Q: A lone phenylalanine marks a helical site on the target, the ribosomal protein S18 acetylase RimI-like enzyme from Deinococcus.

The target sequence is: MVRPARRTDFADLARVAYDTGFFGESARLYFPDETLFADLWIRPYVPLALPGFVALLEGRVVGSILGAHDEGAYEAAIRRVAPALALRAAFGGYPKLPACLPYLARLARYAVPHASPHAFPAHLHINVLASARGLGLGARLLDAYLDSLRQAGVRGVQLSATRRNEAALRLYESRGFRVHEARVTPLWRPWTGRDETHVVMARSL

The starting design, an 80-residue minibinder, is: SSDEEIRRHYLAVPVAFLGTLLTGLGGLSLSRSEDGDTFTFTFDDGDTLSLTLTKDTTYESINAFIRRVVREHVEKERRK

In silico complex, binder last:
Amino acid sequence: MVRPARRTDFADLARVAYDTGFFGESARLYFPDETLFADLWIRPYVPLALPGFVALLEGRVVGSILGAHDEGAYEAAIRRVAPALALRAAFGGYPKLPACLPYLARLARYAVPHASPHAFPAHLHINVLASARGLGLGARLLDAYLDSLRQAGVRGVQLSATRRNEAALRLYESRGFRVHEARVTPLWRPWTGRDETHVVMARSL
Amino acid sequence: SSDEEIRRHYLAVPVAFLGTLLTGLGGLSLSRSEDGDTFTFTFDDGDTLSLTLTKDTTYESINAFIRRVVREHVEKERRK
């Protein structure tokens, strides 16, 4: 079952993203502070002025798609949450933040590429728990999100993936996405033991 | 690079990260010195608060500096 995400889904959205945030597995390997992870990458989406969807199996959230219709909406969401995050950090509210610094330093150094926000203003992220893969849930989440973008008159959408995730790339290609840029990055080398290829994919709507 | 230079680069990450997030409050901006060791917040009234990274800087001194910047910002906004 796929339905619109709700504000009350925050804990489930955070869990799904964290449990899949390292090439489909837990982000704990490189990002031990789960609460900081959620506040950085999930909380900006949760007021859901921007559409999102969840996939459920047996009443449990097992997958999600989150995104923004344009860069301005995403920037506003970040500005809304960022000061509280900084304050929480300064008062010791992320006890494992020091252990996250190696990744954050590398993320700052090895910028993630993106396609033109003019041509492809929207973006998306899909996460599906390992136990729920192979059931077509990623495709259902993507189709629901793309329909919501079309209804809103959005002219284009982009995403980032890694070349190693061949199943995801095939899904995106089947839905009209094409590669706009591929860039070899050492971002992940301390944890994967190799350079990875970031792939930016985009489509018009 | 010396061990101290590497450590300073490592400690600069949380200052830059948290400091950039704080500029989302409005009414302050963040700048960094040419050598990369000094971070300065400039408020709308021209007042500044700075942190210079040294061998004695700890994560806790960074947190204390960020809290000081927040307190000053709140006080200045109250006066407007």
């Amino acid at each position: 079952m796929v339905r619109p995400a709700r504000r009350t889904d925050f804990a489930d959205l955070a869990r799904v993203a964290y449990d899949t945030g390292f090439f489909g597995e837990s982000a704990r390997l490189y990002f031990p502070d789960e609460t900081l992870f959620a506040d950085l990458w999930i909380r900006p989406y949760v007021p859901l002025a921007l559409p999102g969807f969840v996939a459920l199996l047996e009443g449990r959230v097992v997958g999600s798609i989150l995104g923004a219709h344009d860069e301005g909406a995403y920037e506003a969401a970040i500005r809304r949450v960022a000061p509280a995050l900084a304050l929480r950090a300064a008062f010791g509210g992320y006890p494992k933040l020091p252990a996250c610094l190696p990744y954050l330093a590398r993320l700052a150094r090895y910028a993630v590429p993106h396609a033109s926000p003019h041509a492809f203003p929207a973006h998306l992220h899909i996460n599906v728990l390992a136990s729920a893969r192979g059931l077509g849930l990623g495709a259902r989440l993507l189709d629901a999100y793309l329909d919501s973008l079309r209804q809103a008159g959005v002219r284009g959408v982009q995403l980032s993936a890694t070349r190693r995730n061949e199943a995801a790339l095939r899904l995106y290609e089947s839905r009209g996405f094409r590669v706009h840029e591929a860039r070899v990055t050492p971002l992940w080398r301390p944890w994967t033991g190799r350079d990875e290829t970031h792939v930016v994919m985009a489509r018009s709507l | 690079s010396s061990d101290e230079e590497i450590r300073r680069h490592y400690l600069a990450v949380p200052v830059a990260f948290l400091g950039t997030l704080l500029t989302g409050l409005g009414g302050l901006s963040l700048s960094r010195s040419e050598d990369g060791d000094t971070f300065t917040f400039t408020f709308d009234d021209g007042d500044t608060l700075s942190l210079t990274l040294t061998k004695d800087t700890t994560y806790e001194s960074i947190n204390a500096f960020i809290r000081r910047v927040v307190r000053e910002h709140v006080e200045k906004e109250r006066r407007k």

What kind of evidence is there on its mutations?

A: The structures and all shifts in binding come from computation, with nothing measured. Each candidate is built on the best design so far, the incumbent, and compared with it.

Q: What does Y59R+N63M do, in the binder's helix 2?

A: Predicted affinity is about unchanged, so the start remains the incumbent. A ring gives way to a positive charge and an amide to a nonpolar chain, but neither design docks reliably enough to compare contacts.

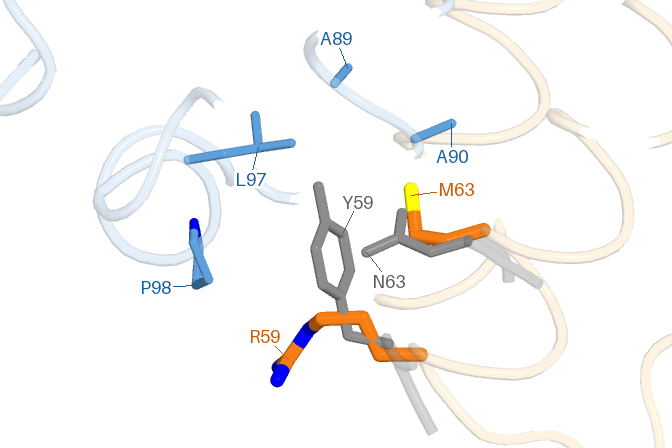
Y59R+N63M is shown with old side chains in gray, new ones in orange, and target A89, A90, L97 and P98 in blue. In every panel, a dashed line is a polar contact in that particular model; the text goes by what most predictions agree on, which may be fewer bonds.

Q: And F17M+L21H, in helix 1?

A: Predicted affinity decreases, and the pair is dropped. Histidine is more polar than leucine and methionine more flexible than phenylalanine, but with both placements uncertain, contacts offer no explanation.

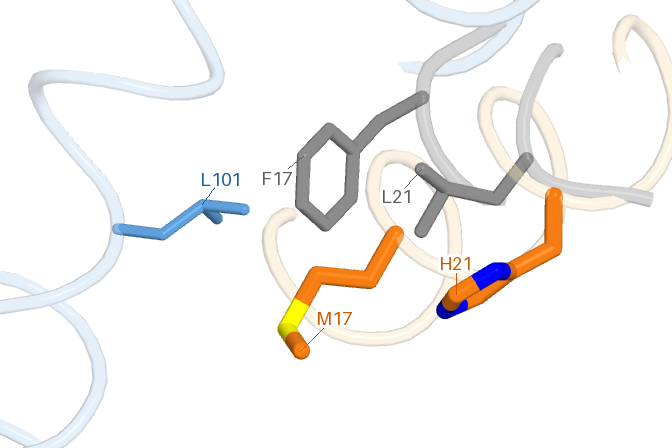
F17M+L21H appears near target L101, with the old binder overlaid on the new pose.

Q: What about P14V+Y59I, one mutation in each helix?

A: Predicted affinity increases greatly, making this the incumbent. The binder now has a well-defined placement, with its V14 against target L101, while its I59 makes no consistent contact. Proline lacks the backbone NH for a helical hydrogen bond, so removing it may steady helix 1, though the mutations are not tested separately.

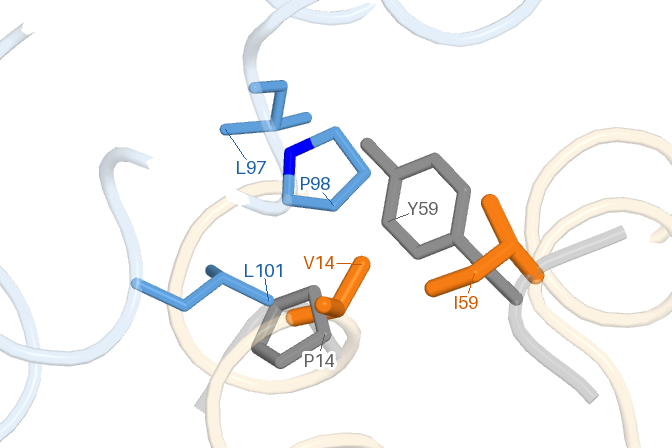
P14V+Y59I is drawn with target L97, P98 and L101.

Q: How does G24L+N63V fare?

A: It brings a large decrease in predicted affinity. In the incumbent, G24 in helix 1 grazes target R79 and P83, and N63 rests on target A90. The candidate has no dependable placement. Leucine may be too bulky there, or branched valine may fit poorly.

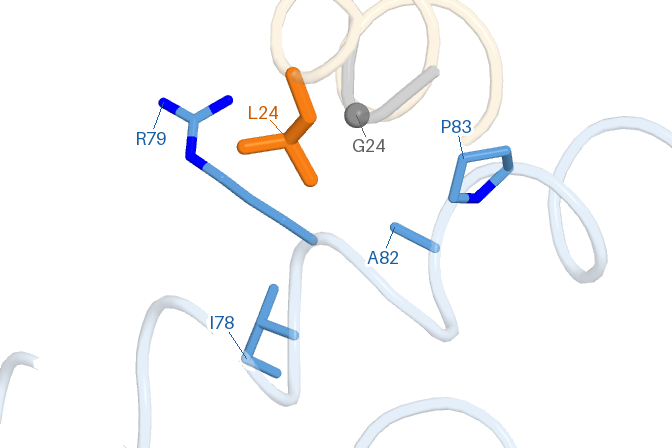
G24L is overlaid on the earlier pose beside target I78, R79, A82 and P83.

Q: What follows from N63R+I66L, both in helix 2?

A: Predicted affinity decreases sharply. Binder R63 keeps the contact with target A90 and adds hydrogen bonds to the backbone of target A89 and Y94, but L66 only brushes the A90 that I66 sits against. Binder Y10 gains target A105 and binder I59 gains target P98, while binder F17 loses target L104. The new bonds may come at the cost of shifted packing.

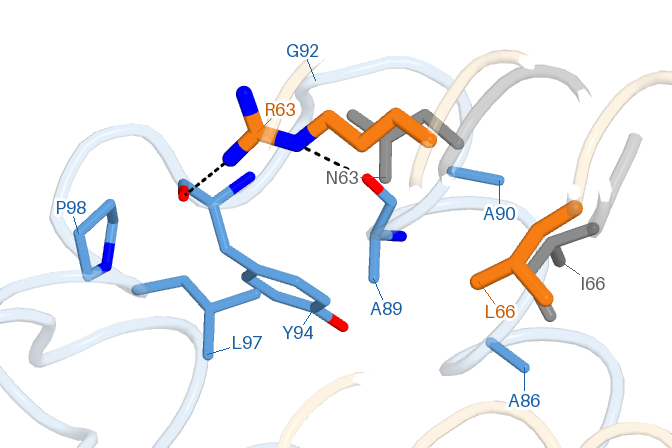
N63R+I66L is shown among target A86, A89, A90 and Y94.

Q: And F17L+N63Q?

A: The decrease in predicted affinity is large. The incumbent's F17 lies against target L40 and L104, and its N63 against target A90, whereas the candidate's docking is uncertain. Leucine may not fill the ring's space, or the longer glutamine may crowd the alanine.

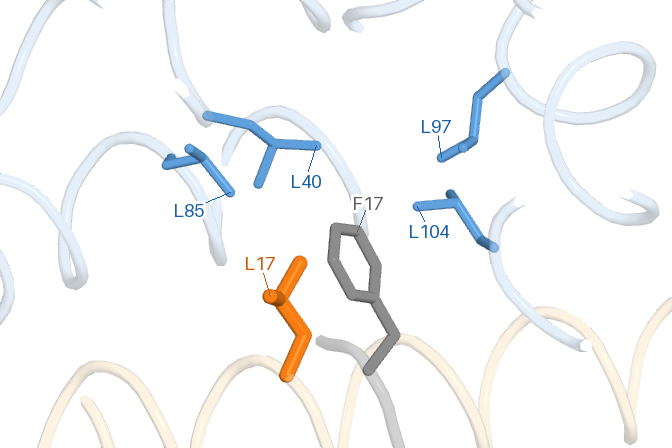
F17L appears with target L40, L85, L97 and L104.

Q: What happens with L25E+R67M?

A: Predicted affinity decreases steeply, and no clear binding mode remains. Beforehand, binder L25 in helix 1 covers target P83, while binder R67 in helix 2 lies on target F91 and hydrogen-bonds to the backbone of target A90. Glutamate puts charge by a nonpolar ring and methionine cannot donate that bond, so either could hurt.

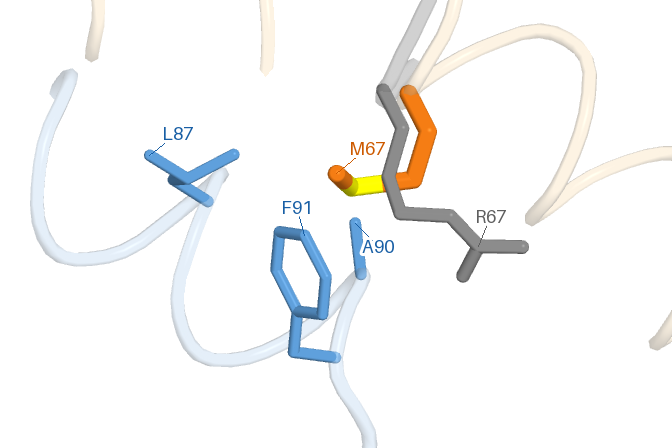
R67M is superimposed on the earlier pose with target L87, A90 and F91.

Q: How about L18G+V70A?

A: Here predicted affinity decreases greatly. Binder L18 in helix 1 meets target A86 and A89, and binder V70 in helix 2 meets target L87. With both trimmed, the binder cannot be placed reliably. Lost nonpolar surface is a likely cause, and glycine may also loosen the helix.

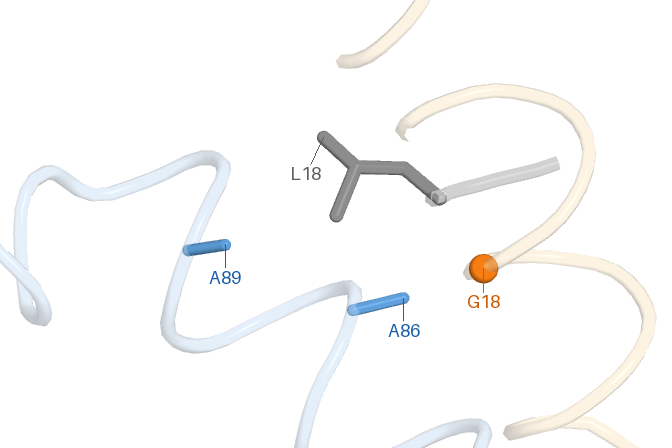
L18G is laid over the earlier pose near target A86 and A89.

Q: What does Y10L+N63Q give?

A: A large decrease in predicted affinity, with no trustworthy docking. The incumbent's Y10 in helix 1 spans target L101 and P102, and aromatic rings often sit well against proline. However, both candidates carrying N63Q fare badly, so lengthening the side chain at target A90 could also be responsible.

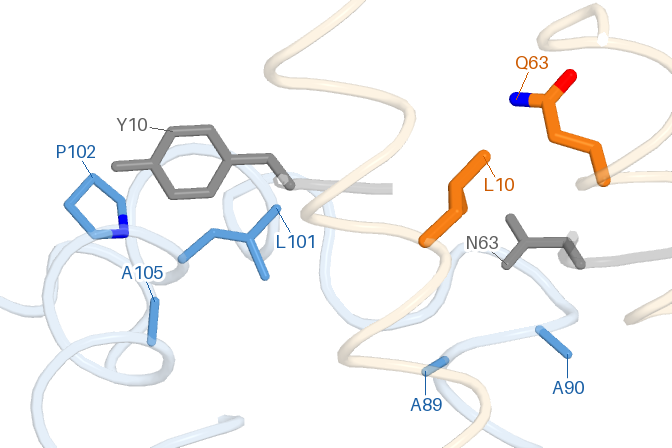
Y10L+N63Q is overlaid on the earlier pose with target A90, L101 and P102.

Q: And L21W+G24E, a turn apart in helix 1?

A: Predicted affinity decreases by a wide margin. Binder L21 nestles among target A82, L85 and A86, and binder G24 skims target R79 and P83. Glutamate could in principle pair with that arginine, but no settled arrangement emerges. The larger side chains may hold the helices apart.

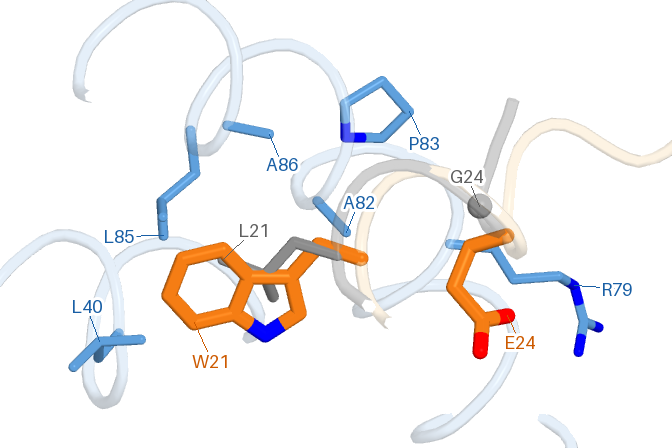
L21W+G24E is drawn with target R79, A82, P83, L85 and A86.

Q: Where does I59Y+I66V lead?

A: Predicted affinity increases, and this becomes the incumbent. The restored binder Y59 reaches target P98 and L101, where isoleucine has no lasting contact, and the smaller V66 still sits on target A90. The ring's added packing plausibly helps, though valine may contribute. This also suggests that the earlier gain owes more to P14V than to Y59I.

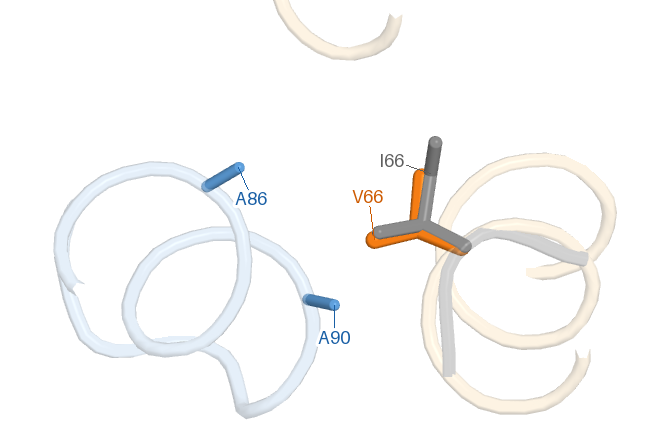
I66V is shown beside target A86 and A90.

Q: What is the effect of L18E+R67M?

A: There is a steep decrease in predicted affinity. Binder E18 keeps leucine's contact with target A89 but loses A86. Binder M67 touches target A90 and F91 without arginine's backbone hydrogen bond. A charge among alanines and the missing bond are both plausible costs.

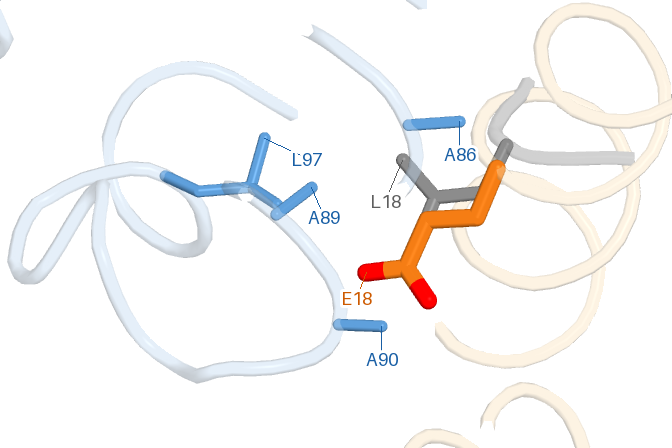
L18E appears with target A86, A89, A90 and L97.

Q: And L22P+N63G?

A: Predicted affinity decreases heavily. The incumbent's L22 touches target A86 and its N63 touches target A90, but the candidate's position is unresolved. Proline may kink helix 1, and glycine removes a contacting side chain from helix 2.

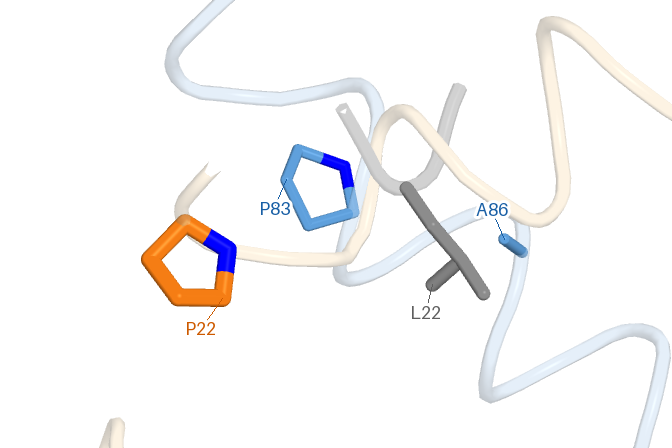
L22P is superimposed on the earlier pose by target P83 and A86.

Q: How does V14F+R67Y compare?

A: Predicted affinity holds roughly level, so the incumbent stays. Binder F14 adds target L97 to valine's contact with L101. Binder Y67 stays on target F91 but lacks the hydrogen bond to the A90 backbone, which binder N63 now supplies. Binder L18 also loses target A89. Gains and losses may cancel.

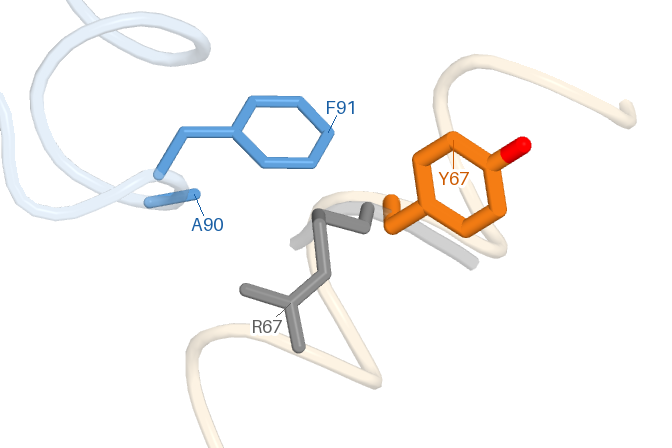
R67Y is drawn with target A90 and F91.

Q: What about L22V+R67L?

A: Predicted affinity decreases strongly, and the docking becomes uncertain. Valine may fall short of target A86, which binder L22 reaches, and it favors helices less. Leucine at binder position 67 might still meet target F91, but cannot replace arginine's bond to target A90.

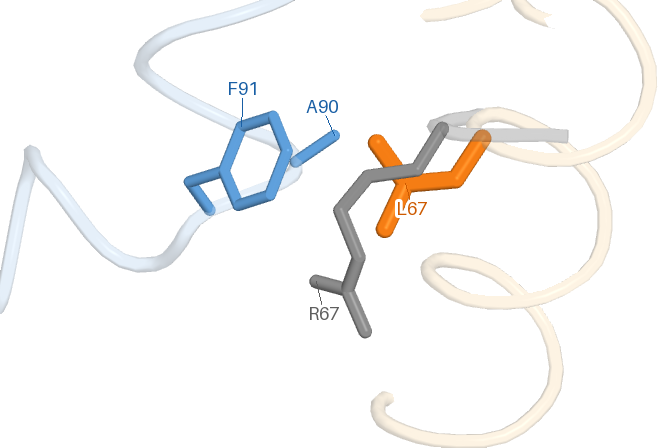
R67L is shown next to target A90 and F91.

Q: And V14Y+G24A?

A: The pair increases predicted affinity and is kept. Binder Y14 covers target L97 as well as L101, and binder A24 rests on target R79 and P83, which glycine hardly reaches. Binder F17 also gains target L85. Either mutation may improve the fit, and alanine may stabilize the helix too.

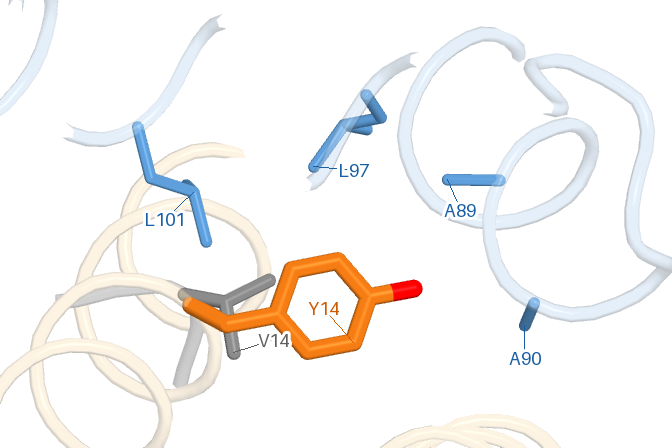
V14Y appears with target A89, A90, L97 and L101.

Q: Which design is best overall?

A: That last candidate, which differs from the start by P14Y+G24A+I66V. Its predicted affinity is far higher than the start's, and its interface is modelled with confidence.

Its sequence is: SSDEEIRRHYLAVYVAFLGTLLTALGGLSLSRSEDGDTFTFTFDDGDTLSLTLTKDTTYESINAFVRRVVREHVEKERRK

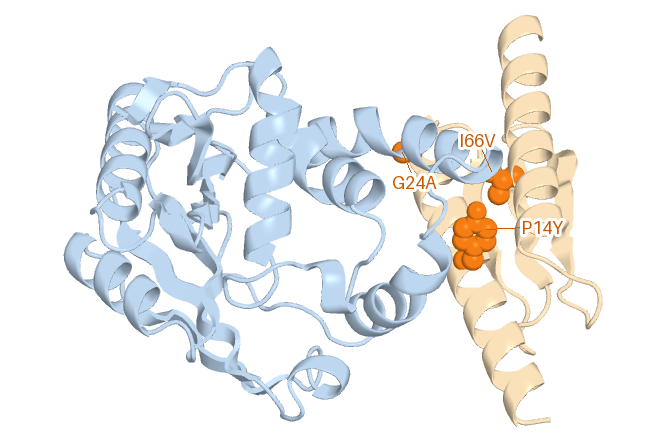
The whole final complex shows the target in pale blue and the binder in pale orange, with side chains that differ from the start as orange spheres.

Q: What does this target want from a binder?

A: The predictions favor two intact helices presenting a mostly nonpolar face. Aromatic rings suit the target's leucines and prolines: binder Y10 on target L101 and P102, Y14 on L97 and L101, F17 on L40, L85 and L104, and Y59 on P98 and L101. Binder leucines 18, 21, 22 and 25 cover the alanine-rich stretch from target A82 to A89, with a small alanine favored at binder position 24.

On helix 2, binder N63 and V66 meet target A90, and binder V70 meets target L87. Binder R67 lies on target F91 and bonds to the A90 backbone, a bond that appears worth preserving even if another residue supplies it.

The predictions disfavor proline within helix 1, glutamate on the contact face, trimming the leucines, and extra bulk at binder positions 21 or 24 beyond leucine and alanine. Since the mutations come in pairs, each of these single-position preferences is an inference.